Designing a minibinder for a leucine-rich repeat protein

The target is a leucine-rich repeat domain-containing protein from Emiliania huxleyi.

Target sequence: MFRYFFGPEKPPPPPIDPKPWDGNHRLVEVPDGTTHIPRVAFYSKACLQEVTLPSSLVYVGSSSFANCSGLRSITIPDGCSVGKYAFQHCDIRSIVLPAGLKEIRSGTFCGCYRLRKIRLPASLERIQQSAFLWCHDLNHIRLPDGLISIGRSAFAYNNKL

Starting binder: DSEEFSKLMVNGPNKLIKFLKKRKISELVFDEKYIKLYRKGSKKPAAVYSKKYLKKAEKKAEQ

This is the structural model for those sequences.
Amino acid sequence: MFRYFFGPEKPPPPPIDPKPWDGNHRLVEVPDGTTHIPRVAFYSKACLQEVTLPSSLVYVGSSSFANCSGLRSITIPDGCSVGKYAFQHCDIRSIVLPAGLKEIRSGTFCGCYRLRKIRLPASLERIQQSAFLWCHDLNHIRLPDGLISIGRSAFAYNNKL
Amino acid sequence: DSEEFSKLMVNGPNKLIKFLKKRKISELVFDEKYIKLYRKGSKKPAAVYSKKYLKKAEKKAEQ
Repeated sequence: MFRYFFGPEKPPPPPIDPKPWDGNHRLVEVPDGTTHIPRVAFYSKACLQEVTLPSSLVYVGSSSFANCSGLRSITIPDGCSVGKYAFQHCDIRSIVLPAGLKEIRSGTFCGCYRLRKIRLPASLERIQQSAFLWCHDLNHIRLPDGLISIGRSAFAYNNKL
Repeated sequence: DSEEFSKLMVNGPNKLIKFLKKRKISELVFDEKYIKLYRKGSKKPAAVYSKKYLKKAEKKAEQ
């Protein structure tokens, strides 16, 4: 029994086929059957304005939409996990978080200057470090009953000028 | 105390949530000058804290 409780699974492999993140498009529909948006996939795609994510998606990689300065809204499918800094410095004004999400990871919405409100799913237990850092327009947040952790500076620099 | 609350907002990963749960806070409202804390179903804030010290605490936490 040398491996009792030991051995967390390796992360899923990144997709190997050519994907829409190989281009520079204003509108992207991620193909049905895609399970993973890899780390940094749409990093700094400033022309990106709209993304449609398929219901098959289970992972939005770390920083995958970071600095998508034209991206204003996105719906994350249920059952999908979201990596650190996934939407850092996006122009997000509206986001739908997946039901069943347990945590908002470090920096996920850091620098989303236009995010005014966000509905946190009832399942949420953790808001990690800097998750809403520099969300200047954020003026209201309802804390789910099951929330047990709020990380360092999670709501810092929430400053409506 | 607004300065102490500002430190909770930027420091220590579990201190803020413990503070809020002890006071049964379910909602944070941010306006220009204040952070208002509400209990579930209450129209009146349970506490109001000035943002005056928050910028100082935020800059220190960046370092």

All structures and binding effects described here are predicted, not measured.

The first candidate mutates the binder's isoleucine 17 to valine, serine 26 to alanine and glutamate 62 to alanine. Ile17 rests against the target's Leu147, Ile148 and Ile150, Ser26 pairs backbones with its Leu143, and Glu62 hydrogen-bonds to its Tyr157. Is predicted binding unchanged?

Prediction: Yes, about the same, so the starting binder remains the current lead. Ala26 keeps the backbone pairing and Val17 still reaches target Ile150. Ala62 loses its contact, which may be dispensable.

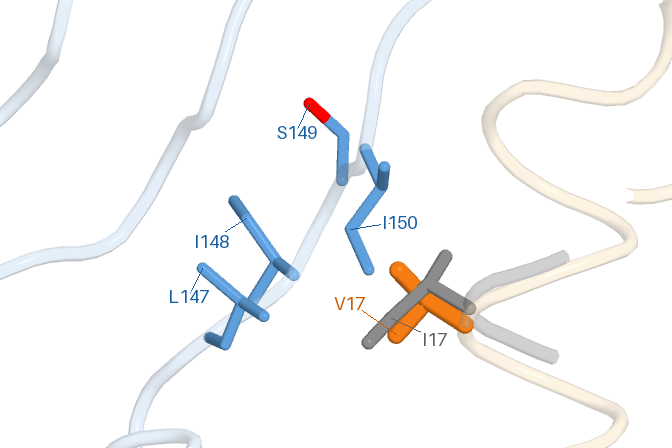
Isoleucine 17 to valine beside target Leu147 through Ile150, with the old side chain gray, the new one orange and target residues blue. Dashes in these pictures mark polar contacts in a single prediction; a bond that most other predictions lack is treated as absent in the text.

Next come leucine 20 to tyrosine, phenylalanine 30 to glutamine and lysine 40 to proline. Phe30 pairs backbones with target Asn139, while the other two only graze the target. Better, worse or a tie?

Prediction: Far worse. No reliable bound arrangement emerges, so contacts cannot identify the cause.

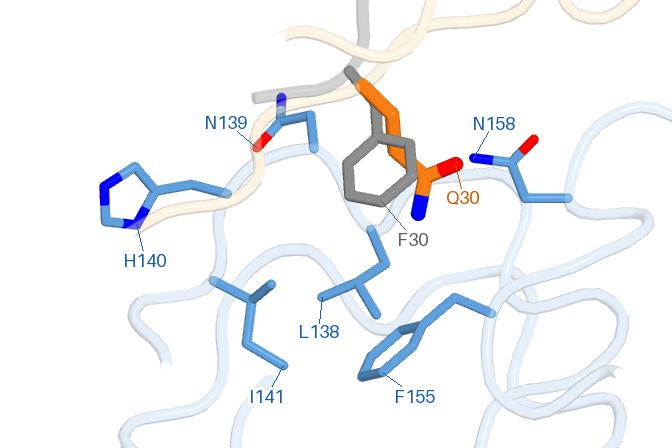
Phenylalanine 30 to glutamine near target Asn139, Ile141 and Phe155.

A binder loop skims target Ser149, Ile150 and Gly151 at position 13. Could mutating proline 13 to glycine tighten the modelled hold?

Prediction: Yes, a tighter hold, and this becomes the current lead. Gly13 forms a backbone hydrogen bond with target Ile150, and binder Leu28 gains contact with target Leu143. Glycine has flexibility and a backbone NH that proline lacks, either of which may enable the bond.

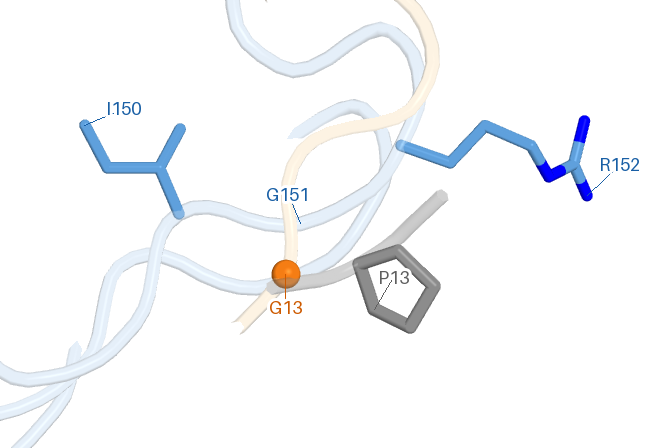
Proline 13 to glycine beside target Ile150, Gly151 and Arg152.

Asp31, on the binder's first strand, brushes target Asn159, Lys160 and Leu161. If we mutate aspartate 31 to glycine, does predicted binding go down?

Prediction: No, it holds steady, and the current lead stays. Gly31 only grazes target Asn159, and the lost side chain apparently contributes little.

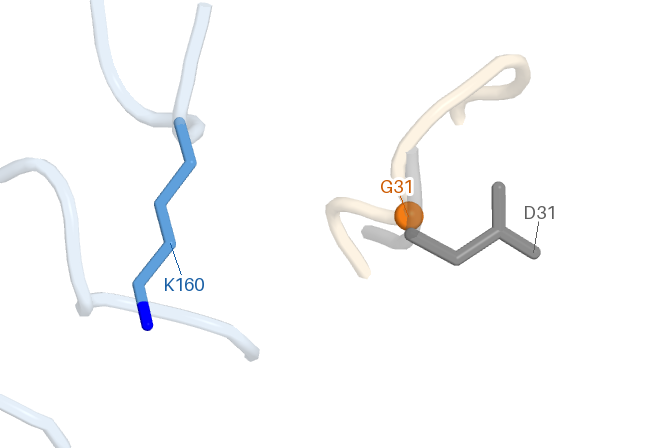
Aspartate 31 to glycine near target Lys160.

Back in the binder's loop, Gly12 lightly touches target Ile150 and Gly151. Does mutating glycine 12 to isoleucine leave computed binding unchanged?

Prediction: No, it falls sharply. Ile12 finds no stable contact, and binder Ile17 loses target Ser149, though contacts appear elsewhere. The loop may need a shape that a branched residue resists.

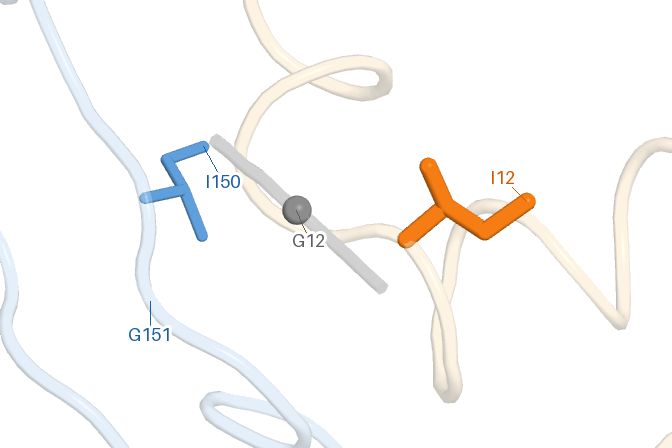
Glycine 12 to isoleucine beside target Ile150 and Gly151.

Now take valine 10 to isoleucine, glutamate 27 to leucine and glutamate 58 to aspartate. Val10 pairs backbones with target Ser153, Glu27 skims the target's strand, and Glu58 lies against target Ala156 and Tyr157, bonding to the latter's backbone. Is this better, worse or tied?

Prediction: A tie, so none is kept. Ile10 preserves the pairing and Leu27 meets target His140 and Arg142, while the shorter Asp58 retains only packing against target Tyr157. Gains and losses may cancel.

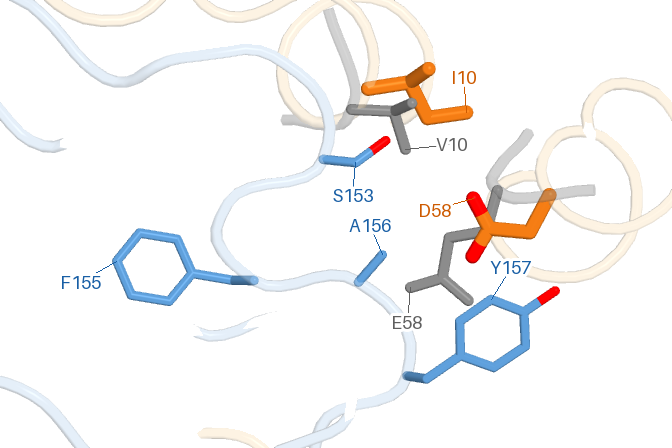
Glutamate 58 to aspartate and valine 10 to isoleucine near target Ser153, Ala156 and Tyr157.

Binder Ile17 covers target Leu147 through Ile150, and binder Glu58 engages target Ala156 and Tyr157. Could isoleucine 17 to alanine with glutamate 58 to arginine strengthen the predicted hold?

Prediction: No, it loosens. Ala17 no longer reaches target Leu147 or Ile150, and Arg58 lacks the hydrogen bond to target Tyr157. Either mutation could be responsible.

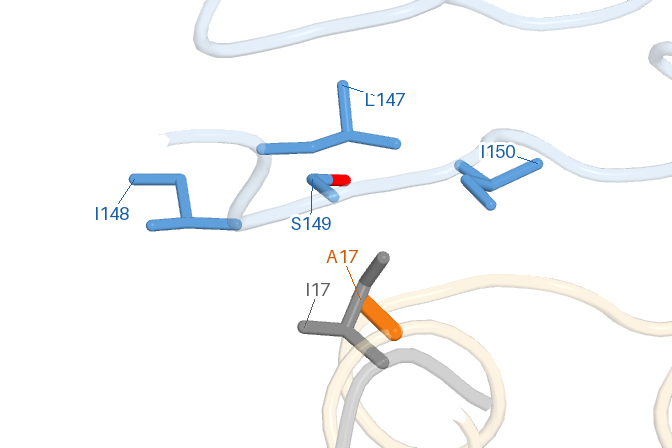
Isoleucine 17 to alanine beside target Leu147 through Ile150.

On the binder's second helix, Leu16 and Ile17 both lean on target Ile150. With leucine 16 to alanine and isoleucine 17 to leucine, does modelled binding drop?

Prediction: Yes, steeply. Leu17 keeps most of its contacts, but Ala16 has no lasting one. Lost hydrophobic cover over target Ile150 is a plausible cause, though neither mutation is tested alone.

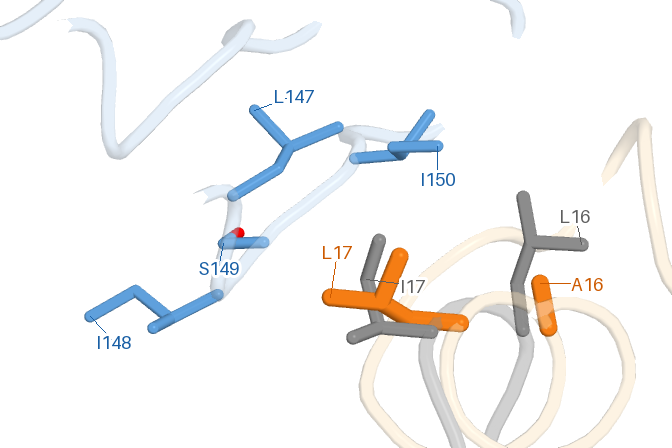
Leucine 16 to alanine and isoleucine 17 to leucine beside target Leu147 through Ile150.

Binder Gly13 bonds to the backbone of target Ile150, while binder Lys55 just reaches target Asn159. Do glycine 13 to leucine and lysine 55 to leucine leave expected binding unchanged?

Prediction: No, it is far weaker, and the binder cannot be placed reliably. Crowding in the loop would fit the earlier glycine results, but there are no contacts to confirm it.

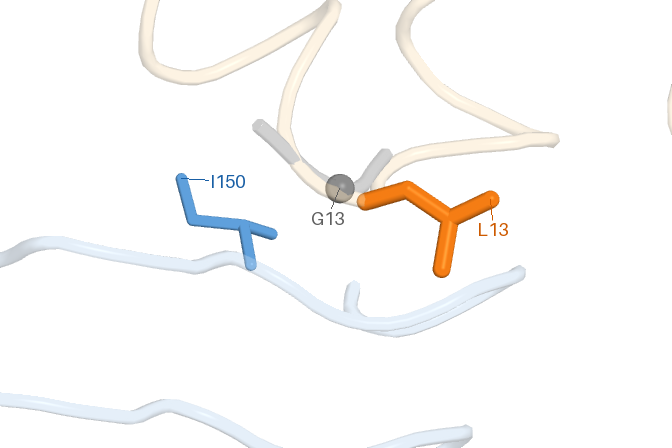
Glycine 13 to leucine beside target Ile150.

Consider asparagine 14 to glutamate, glutamate 32 to proline and lysine 51 to valine. Asn14 brushes target Ile148, Glu32 brushes target Asn159, and Lys51 bonds to that asparagine's backbone. Better, worse or a tie?

Prediction: Better, and all three join the current lead. Val51 gives up the bond, but Pro32 meets target Lys160, and binder Met9, Phe30 and Tyr34 gain contacts with target Phe155, Asn158 and Asn159, respectively. Proline may steady its loop, although the credit cannot be divided.

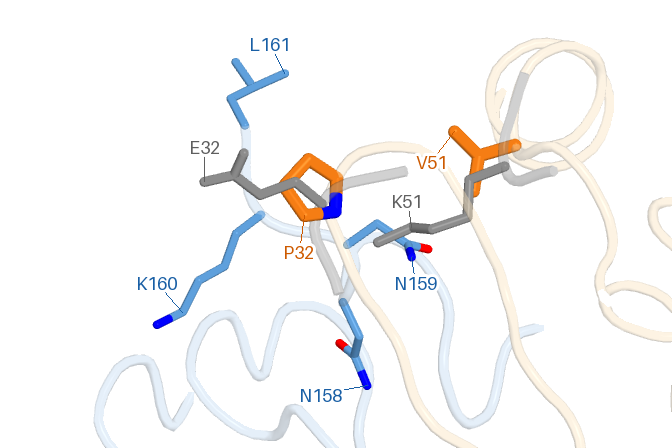
Lysine 51 to valine and glutamate 32 to proline near target Asn158 through Leu161.

Binder Ile17 sits on target Leu147 through Ile150, and binder Leu20 grazes target Leu143 and Ile150. Could isoleucine 17 to arginine with leucine 20 to isoleucine tighten the computed hold?

Prediction: No, it is much looser. Ile20 meets target Leu143, and Arg17 bonds to the backbone of target Ile148 but abandons the rest of the patch. A charged group probably suits this greasy surface poorly.

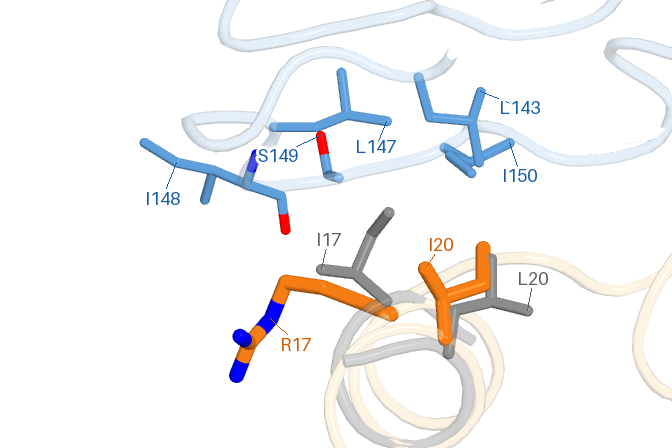
Isoleucine 17 to arginine and leucine 20 to isoleucine near target Leu143, Ile148 and Ile150.

Binder Leu16 contacts target Ile150, and binder Ala61 bonds through its backbone to target Arg152. If we introduce leucine 16 to alanine and alanine 61 to serine, does predicted binding fall?

Prediction: Yes, it drops, and both interactions disappear. A second setback involving Ala16 suggests that leucine's bulk matters, though Ser61 may contribute.

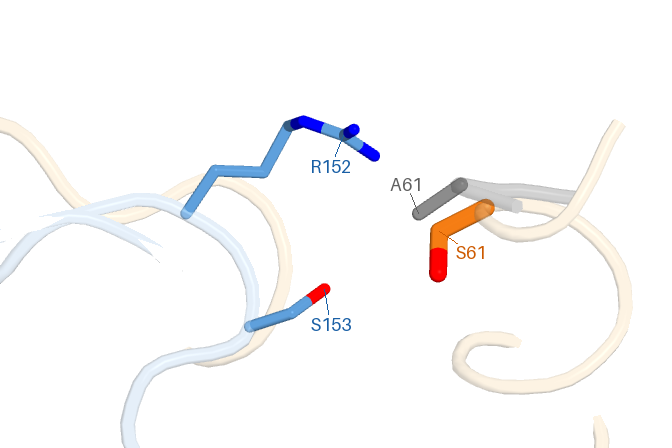
Alanine 61 to serine beside target Arg152 and Ser153.

Lys55, on the binder's third helix, now skims target Leu161. Does mutating lysine 55 to methionine leave modelled binding unchanged?

Prediction: Yes, essentially, so lysine stays. Met55 settles against target Leu161, but this extra hydrophobic contact seems to add little.

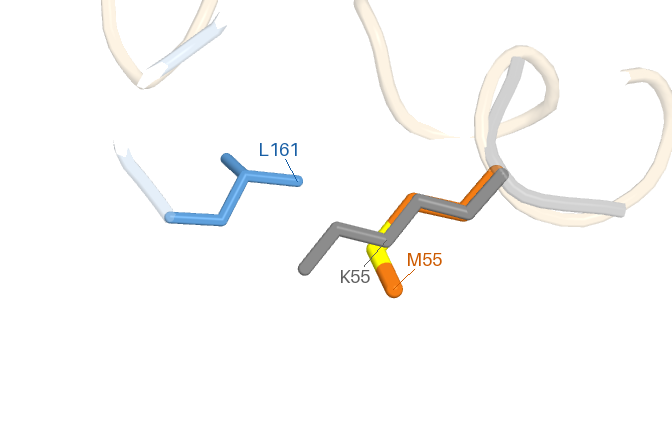
Lysine 55 to methionine beside target Leu161.

Binder Glu58 still touches target Ala156 and bonds to the backbone of target Tyr157. Is glutamate 58 to alanine alone better, worse or a tie?

Prediction: Worse. Ala58 keeps only packing against that tyrosine, while binder Glu62 stops packing there. The earlier aspartate candidate ties without the hydrogen bond, so an acidic side chain may matter more than that particular bond.

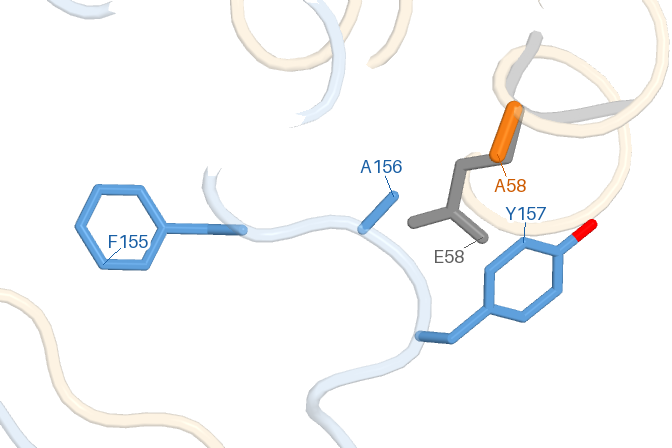
Glutamate 58 to alanine near target Phe155, Ala156 and Tyr157.

Binder Val10 and Ala61 make backbone bonds to target Ser153 and Arg152, respectively, and binder Asn11 grazes that arginine. Could valine 10 to tryptophan, asparagine 11 to tryptophan and alanine 61 to serine improve the predicted grip?

Prediction: No, it is far looser. The tryptophans add packing against target Arg152, Ser153 and Ala156, while Ser61 loses contact. The contacts do not readily explain so large a drop.

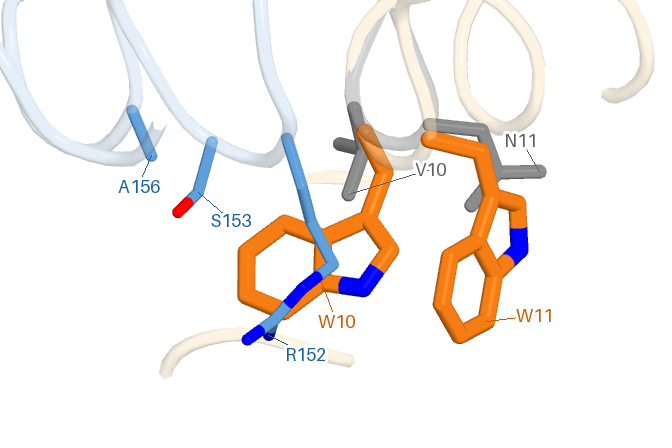
Valine 10 and asparagine 11 to tryptophan near target Arg152, Ser153 and Ala156.

Binder Val29 skims target Asn139 and His140, while target Tyr157 is engaged by binder Glu58 and brushed by binder Lys59. With valine 29 to alanine, glutamate 58 to proline and lysine 59 to arginine, does computed binding go down?

Prediction: Yes, it drops. Pro58 and Arg59 make no stable contact, and binder Ala61 and Glu62 lose their hydrogen bonds to the target. Proline may distort the third helix.

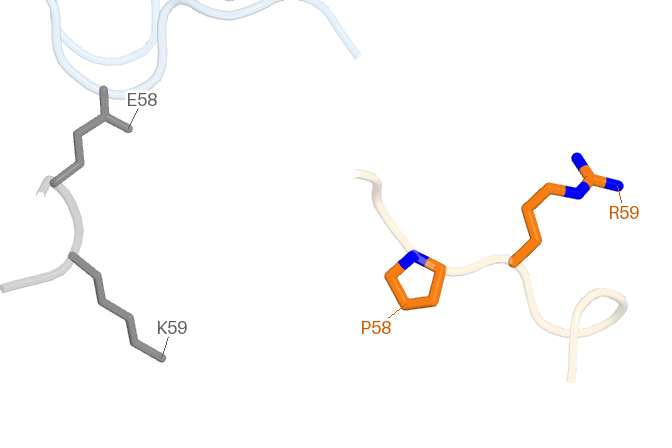
Glutamate 58 to proline and lysine 59 to arginine, with the old binder overlaid on the new pose.

Binder Glu27 and Ala61 bond to target His140 and Arg152, respectively, and binder Phe30 nestles among target Asn139, Phe155, Asn158 and Asn159. Do glutamate 27 to glutamine, phenylalanine 30 to tyrosine and alanine 61 to leucine leave predicted binding unchanged?

Prediction: No, it goes down. Despite gains elsewhere, both bonds vanish and Tyr30 retains only target Asn139. Its added hydroxyl may fit poorly, though it is not tested alone.

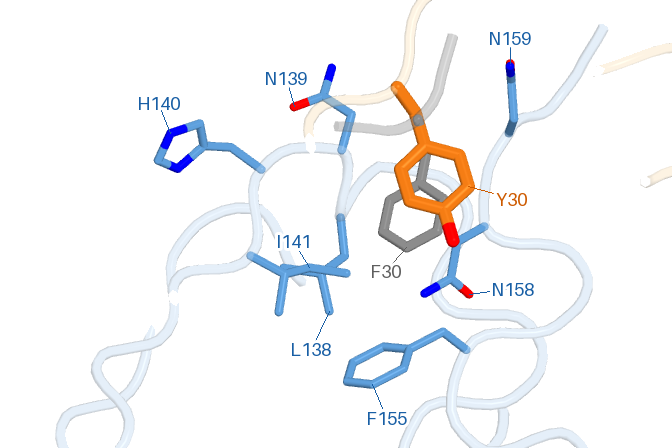
Phenylalanine 30 to tyrosine among target Asn139, Phe155, Asn158 and Asn159.

Binder Ile17 spans target Leu147 through Ile150, and binder Ser26 pairs backbones with target Leu143. Is isoleucine 17 to valine with serine 26 to valine better, worse or tied?

Prediction: Better, and both are kept. Val17 covers the same patch, Val26 adds packing against target Arg142, and binder Glu14 settles against target Ile148. The first candidate ties with Val17 and Ala26, which hints that strand-favoring valine helps at 26.

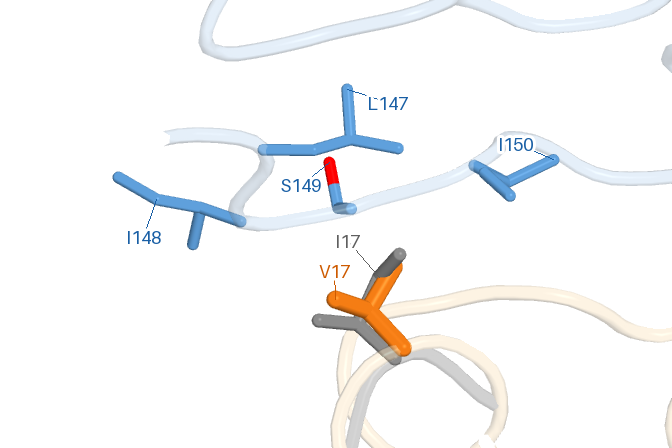
Isoleucine 17 to valine beside target Leu147 through Ile150.

This candidate is the best overall and is predicted to bind far better than the start. It carries Gly13, Glu14, Val17, Val26, Pro32 and Val51.

Final binder: DSEEFSKLMVNGGEKLVKFLKKRKIVELVFDPKYIKLYRKGSKKPAAVYSVKYLKKAEKKAEQ

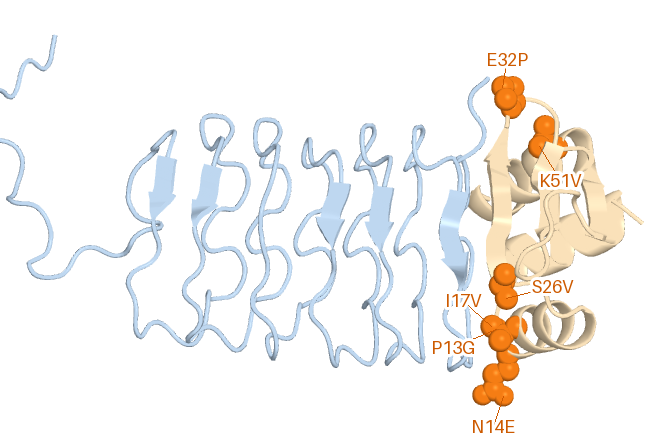
The final complex, with the target pale blue, the binder pale orange and side chains that differ from the start as orange spheres.

For this target, the predictions favor backbone pairing supported by well-fitted hydrophobic side chains. Binder Val26, Leu28 and Phe30 pair with target Leu143, Ile141 and Asn139, while binder Val10 and Gly13 pair with target Ser153 and Ile150. The binder fares best with glycines at 12 and 13, leucine at 16 and valine or isoleucine at 17 over the target's hydrophobic patch, and an acidic residue at 58 beside target Tyr157. Glu14, Pro32 and Val51 are favored as a group.

The predictions argue against bulk in the binder's glycine loop and against alanine at 58. Less certainly, because the mutations come in combinations, they disfavor shrinking 16, alanine or arginine at 17, polar groups at 30, proline or arginine at 58, replacing Ala61, and tryptophans at 10 and 11.